Interviewer: The target is an NADPH-dependent FMN reductase from Sphaerotilaceae.

Target sequence: MSVLLIAASPSVHSRSGALLSAAAQRLHHHGLPTRTLKLRDLPAQALLHADIGDATLREALASVAEAKTIVIATPIYKAAYSGLLKVFLDLLPQDGLAGKTVWTLATGGSLAHLLALDYGLLPVLSALGARSHIDGVYASDAQIAKDAAGEYRVGDDIASRLLVGASQVIDRVPAPERAAPVARPALVL

Starting minibinder: SVEAMRREVERLFARYPDNPRIRNLYDQFLEVLEVDGDGSDPITQALLRLLYRKFRRAVDEERRRRQ

A model of the two together, with the target as the first chain:
């Protein structure tokens, strides 16, 4: 079972990137390995021209297809998730998120931007077939402040919400259906 | 109404104060009320209704777990 993290910020240093890293740490603490897809690293011309024949873009799309859980972190720009994210989501197959659990994280300048997750992003993810949704986490700029070293740090209230979200992800991971039997045939021989 | 939602959120939170998901949603609901004390702004009302639905869902899930 793998978790794919999608970083949807066009910027190398971003609050949404810090939010995603903090979510990843909670998932790792619970023993869930993750992989990160940084959308800003995908070939821009292939993205904009929908060139799904591009090898890098195909590999990114295959990573989505393989993952059982998708965690998306996006800045809120102009009351919506990033245009970079939308361009990438447009390339997914019609039911490309069917059977997957999705967890959305966002950062922005006001509490009103929380609406962008449920009214902007979630309808798109649902149209792509997602039916298992974890409560999204929205953090304002003040809730992700720079520390003394200049790095973004999530506040305690955001950390608590990330912990709850990570627990919901873990609750949706199927237990191994069959463990190796303890009573091996060699003992019965 | 906002006042009806507020009363119900207070009542249900009092029954499940140790559930972290319910507490986080309760705190978020109160944060929005602090920004707009009377809840007259349509954006604030949309936010409160959204958080209320999430809160009720969390309470329903907790009730099922206790069964």

Designer: All structures and binding effects here, however plausible, are computed rather than measured.

Interviewer: The first design makes E31L, L47F and K54H. Binder E31 pairs with target R161 near D157, L47 touches target L111, L114 and L115, and K54 pairs with target D118. What happens?

Designer: It ranks far worse than the start, with no reliable placement on the target. Losing the salt bridges may hurt, as may the bulkier phenylalanine.

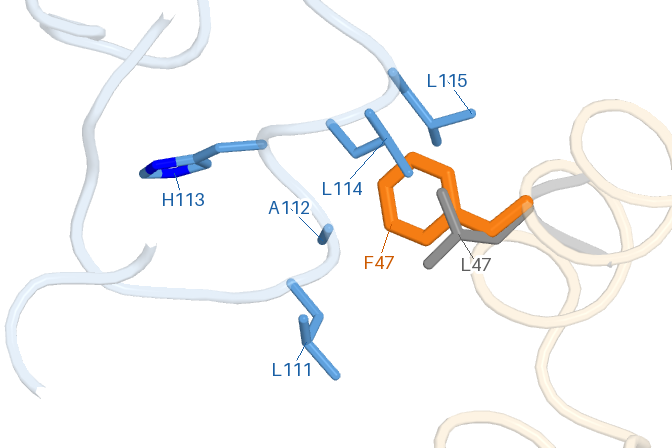
L47F overlaid on the starting pose near target L111 to L115, with the old side chain gray, the new orange and target residues blue. These views use one predicted model apiece and draw its polar contacts as dashes; the text goes by what most predictions agree on, which may be fewer bonds.

Interviewer: What about N24I and Q28W? Both original residues lie against target R161, and N24 hydrogen-bonds to target S160.

Designer: Predicted affinity decreases sharply, and the binding position becomes uncertain. Large hydrophobic replacements may fit poorly around that arginine.

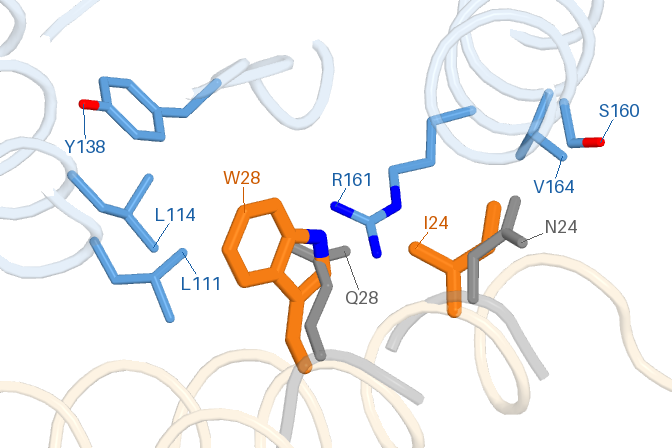
N24I and Q28W near target S160, R161 and V164.

Interviewer: Binder A46 touches target L115, and L50 touches target D118. How do A46F and L50Y fare?

Designer: The design ranks worse. Both rings contact target L115 and Y119, and the tyrosine also reaches target L114 and hydrogen-bonds to D118. These added contacts don't explain the decline.

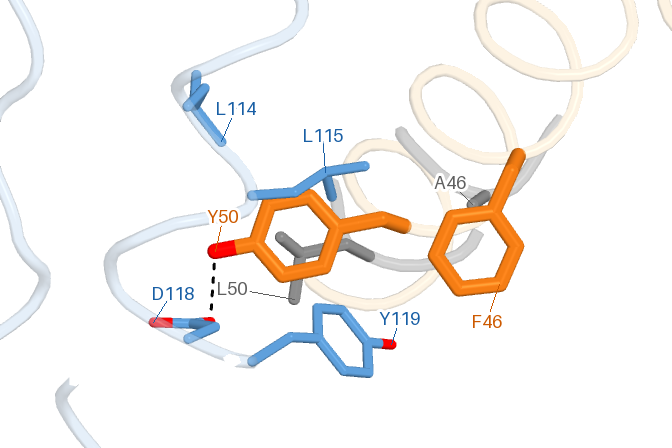
A46F and L50Y with target L114, L115, D118 and Y119.

Interviewer: And L50K with L51W, replacing leucines against target D118 and L114, respectively?

Designer: The predicted effect is strongly negative. No dependable complex emerges. Lysine could in principle pair with the aspartate, but the leucines' shape may matter more.

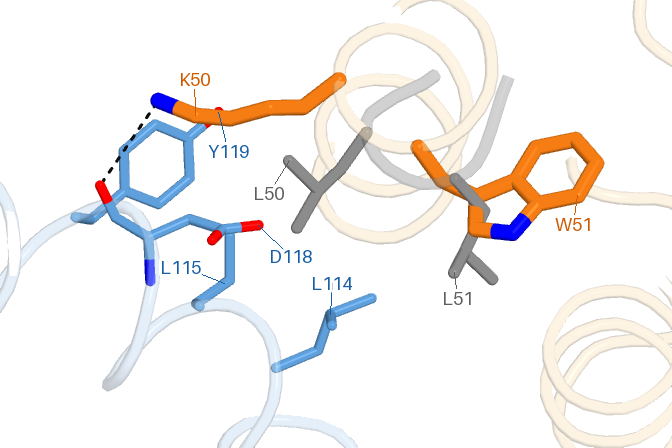
L50K and L51W near target L114 and D118.

Interviewer: Next come R21L and E31W. Binder R21 pairs with target D135 and touches V164, while E31 pairs with target R161.

Designer: Together they are predicted to be very harmful. The binder has no convincing placement, possibly because both mutations remove salt bridges.

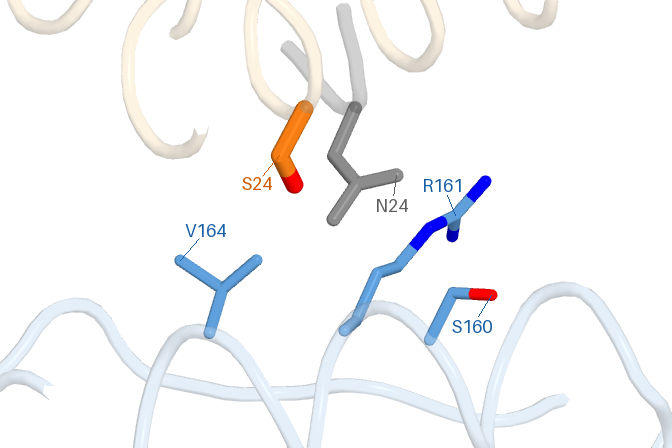
N24S near target S160, R161 and V164.

Interviewer: Before we leave that pair, one design comes just ahead of it: N24S, D38G and R53D. Binder N24 hydrogen-bonds to target S160, R53 does so to target Y119, and D38 sits in a loop without lasting contact.

Designer: That one ranks about level with the start and is not kept. The serine only grazes target R161 and V164, and the other new residues make no stable contact, so those hydrogen bonds seem dispensable. R21L with E31W, by contrast, seems to disturb something the interface needs.

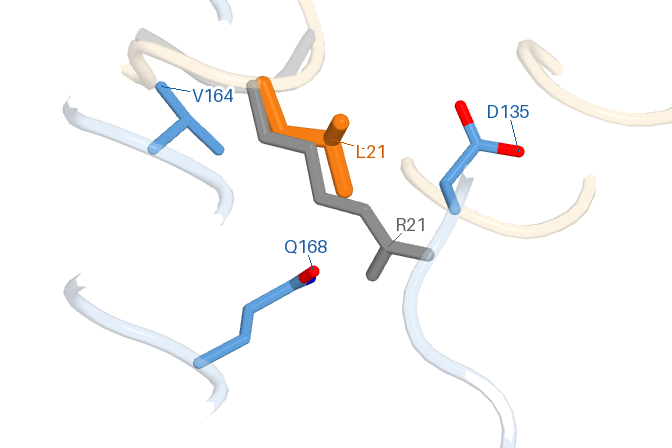
R21L near target D135, V164 and Q168.

Interviewer: What about R21Y with I43L? Binder R21 has that bridge to target D135, and I43 just brushes target A112 and L115.

Designer: This design greatly underperforms in silico, so the start remains the running best. Its placement is uncertain, and the lost bridge may contribute in this sequence.

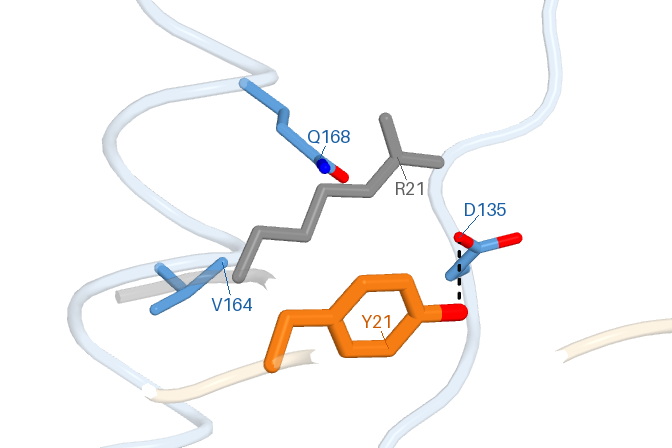
R21Y near target D135, V164 and Q168.

Interviewer: Then N24V and L47A. Binder N24 contacts target S160 and R161, and L47 rests on target L111, L114 and L115.

Designer: It ranks better and becomes the running best. The valine lies against target R161 and V164, and the alanine against target A112 and L115. Binder P20 takes over from R21 in touching target V164. Compact nonpolar side chains may fit better, though neither mutation can be credited alone.

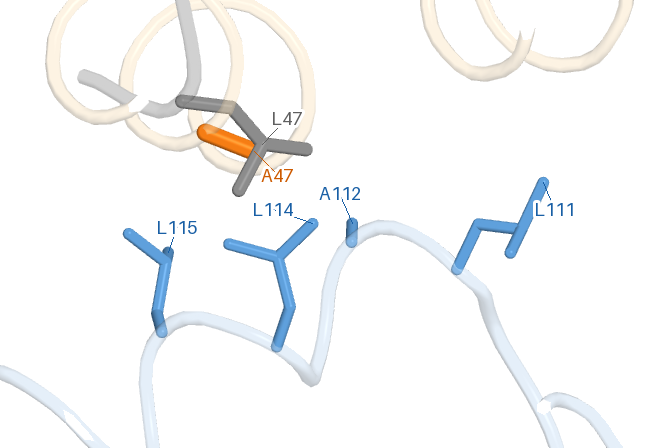
L47A with target L111, A112, L114 and L115.

Interviewer: From there, what do R21Y, L25F and V35A do? Binder R21 pairs with target D135, which L25 only skims, and V35 grazes target L111.

Designer: Predicted affinity increases, and all three carry forward. The tyrosine hydrogen-bonds to target D135 and touches Q168, the phenylalanine meets D135 too, and the alanine stays peripheral. Binder K54 and R57 gain salt bridges to that aspartate, perhaps compensating for the missing arginine.

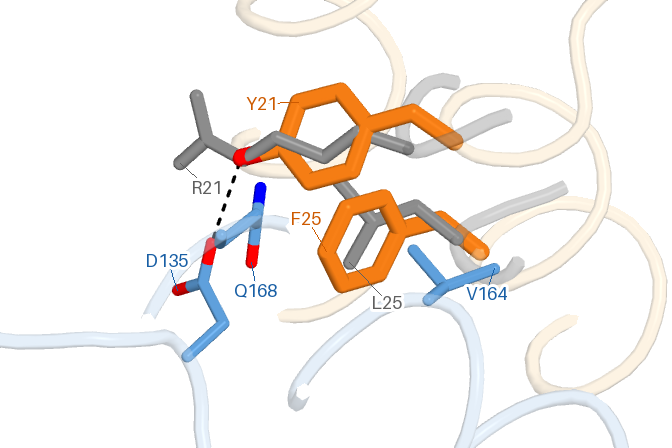
R21Y and L25F near target D135, V164 and Q168.

Interviewer: How about I43F and L51F? Binder I43 brushes target A112 and L115, and L51 rests on target L114.

Designer: The design ranks far worse than the running best. The rings meet target L115 and L114, respectively, but binder Y21 and E31 lose hydrogen bonds to target D135 and Q143, and A46 leaves target L115. The extra bulk may shift the binder.

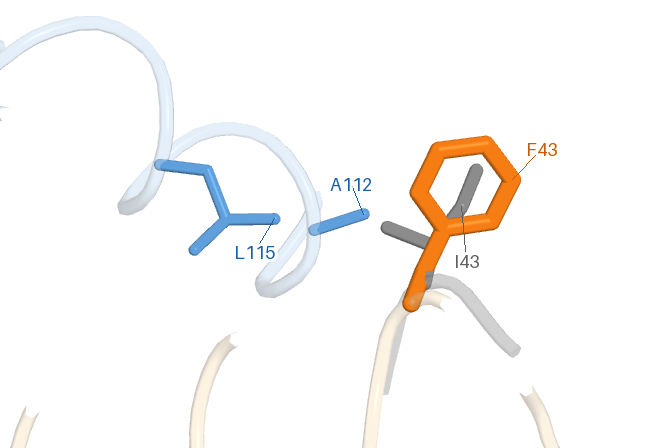
I43F beside target A112 and L115.

Interviewer: Y21R, F25L and A47L restore starting residues. Both rings currently contact target D135, and the alanine touches target A112 and L115.

Designer: Predicted affinity decreases steeply. The arginine pairs with target D135, but binder L25 scarcely reaches it and K54 loses its bridge there. Binder L47 regains its old contacts, while L50 and L51 lose target L115 and L114, so the larger residue may displace its neighbors.

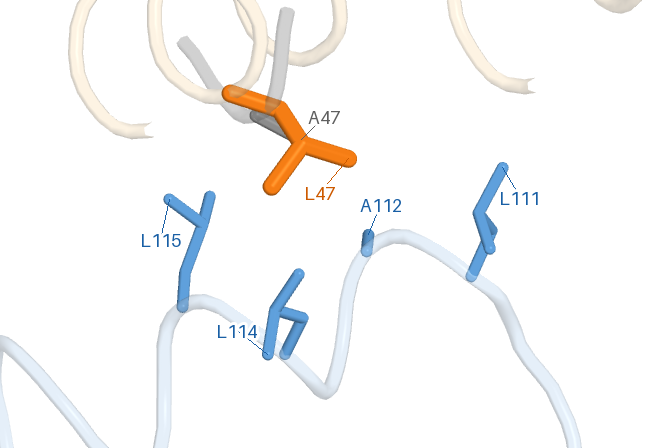
A47L with target L111, A112, L114 and L115.

Interviewer: And A47E with R57K? Binder A47 sits against target A112 and L115, and R57 pairs with target D135.

Designer: The pair is predicted to be very harmful. The glutamate hydrogen-bonds to the backbone of target L114 and L115, while the lysine makes no lasting contact. Placing a charge among leucines and losing a salt bridge may outweigh those bonds.

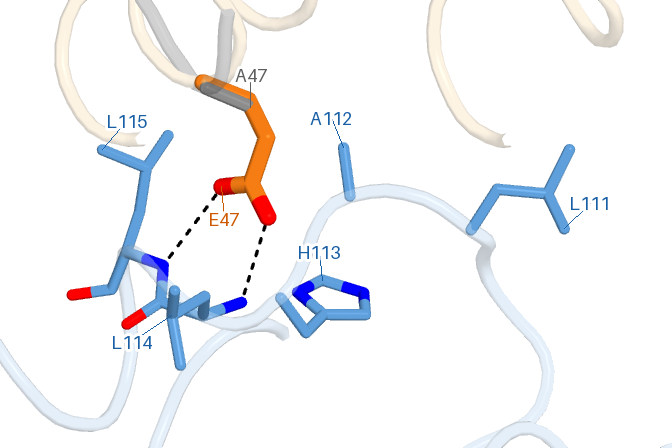
A47E near target L111 to L115.

Interviewer: What of V24D, T44W and L51I? Binder V24 touches target R161 and V164, T44 grazes target A112, and L51 meets target L114.

Designer: That design underperforms heavily in silico. The aspartate pairs with target R161 but leaves V164, the tryptophan reaches target L111, and the isoleucine keeps L114. Target A112 now contacts binder I43 instead of A47. The new salt bridge may not repay the altered packing.

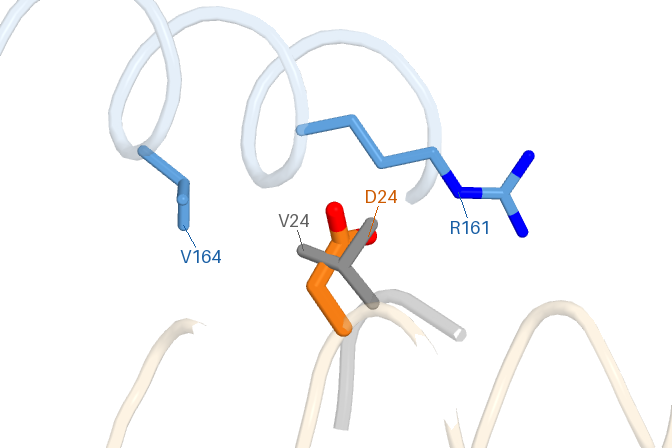
V24D beside target R161 and V164.

Interviewer: Now Y21R and I43L. Binder Y21 contacts target D135 and Q168, and I43 skims target A112 and L115.

Designer: The predicted effect is positive, and both are kept. The arginine pairs with target D135 as binder K54 and R57 release it. The leucine settles against target A112 and L115, and binder L50 gains target Y119. Closer packing may help. Both mutations also appear in designs that rank far worse, so context seems important.

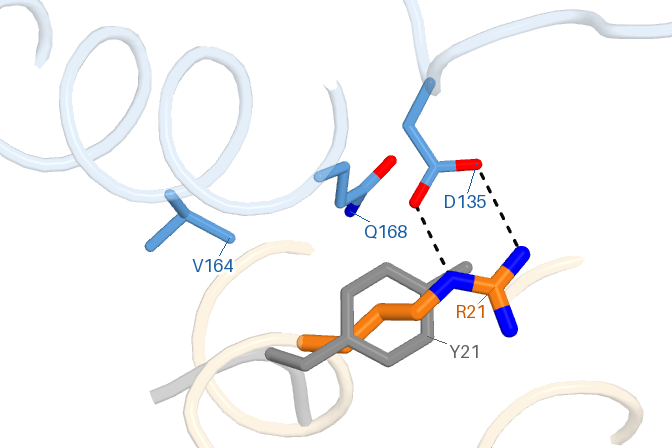
Y21R near target D135, V164 and Q168.

Interviewer: What about E8D in the binder's first helix and P17G in a loop? Neither original residue consistently touches the target.

Designer: They are predicted to be harmless but bring no gain, so the running best stands. Neither replacement makes stable contact, which probably explains it.

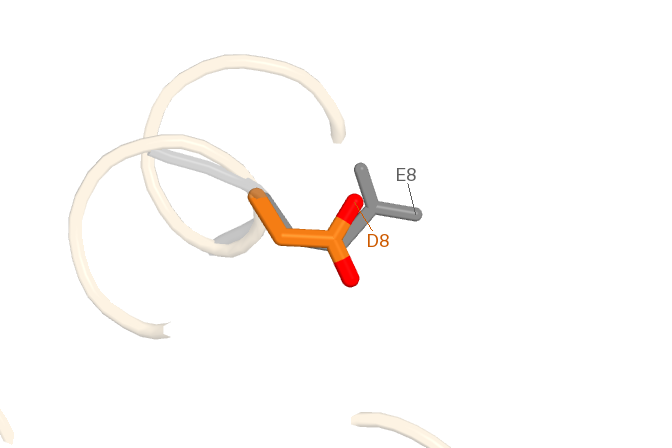
E8D, with no target residue close enough to show.

Interviewer: Which design is best overall?

Designer: The one carrying N24V, L25F, V35A, I43L and L47A. It ranks far better than the start, with a confidently predicted interface.

Final sequence: SVEAMRREVERLFARYPDNPRIRVFYDQFLEVLEADGDGSDPLTQAALRLLYRKFRRAVDEERRRRQ

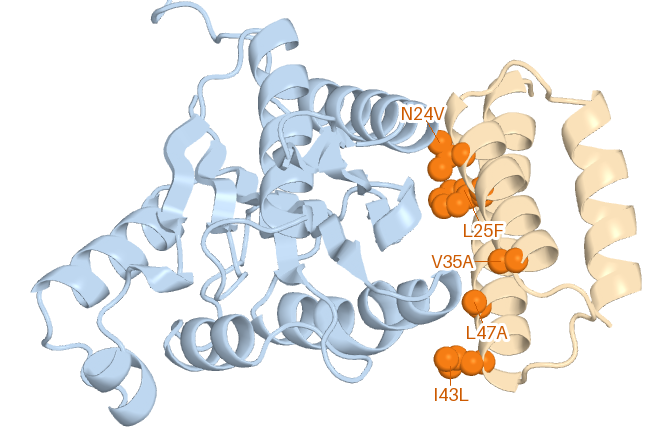
The final complex, with the target pale blue, the binder pale orange and changed side chains as orange spheres.

Interviewer: What does this target want from a binder?

Designer: The predictions favor modest nonpolar side chains along the binder's third helix: leucines at 43, 50 and 51 and alanines at 46 and 47, covering target A112, L114 and L115. On the second helix, they favor valine at 24 against target R161 and V164, and phenylalanine at 25 against target D135.

They also favor complementary charges: binder R21 with target D135, binder E31 with target R161, and binder K54 with target D118. Tyrosine can serve at 21, apparently when other positive residues reach the aspartate.

Since the mutations come in groups, individual preferences are inferences. Still, the predictions disfavor aromatic rings facing the target's leucine patch, new charges at binder positions 24, 47 or 50, and salt bridges removed without replacement.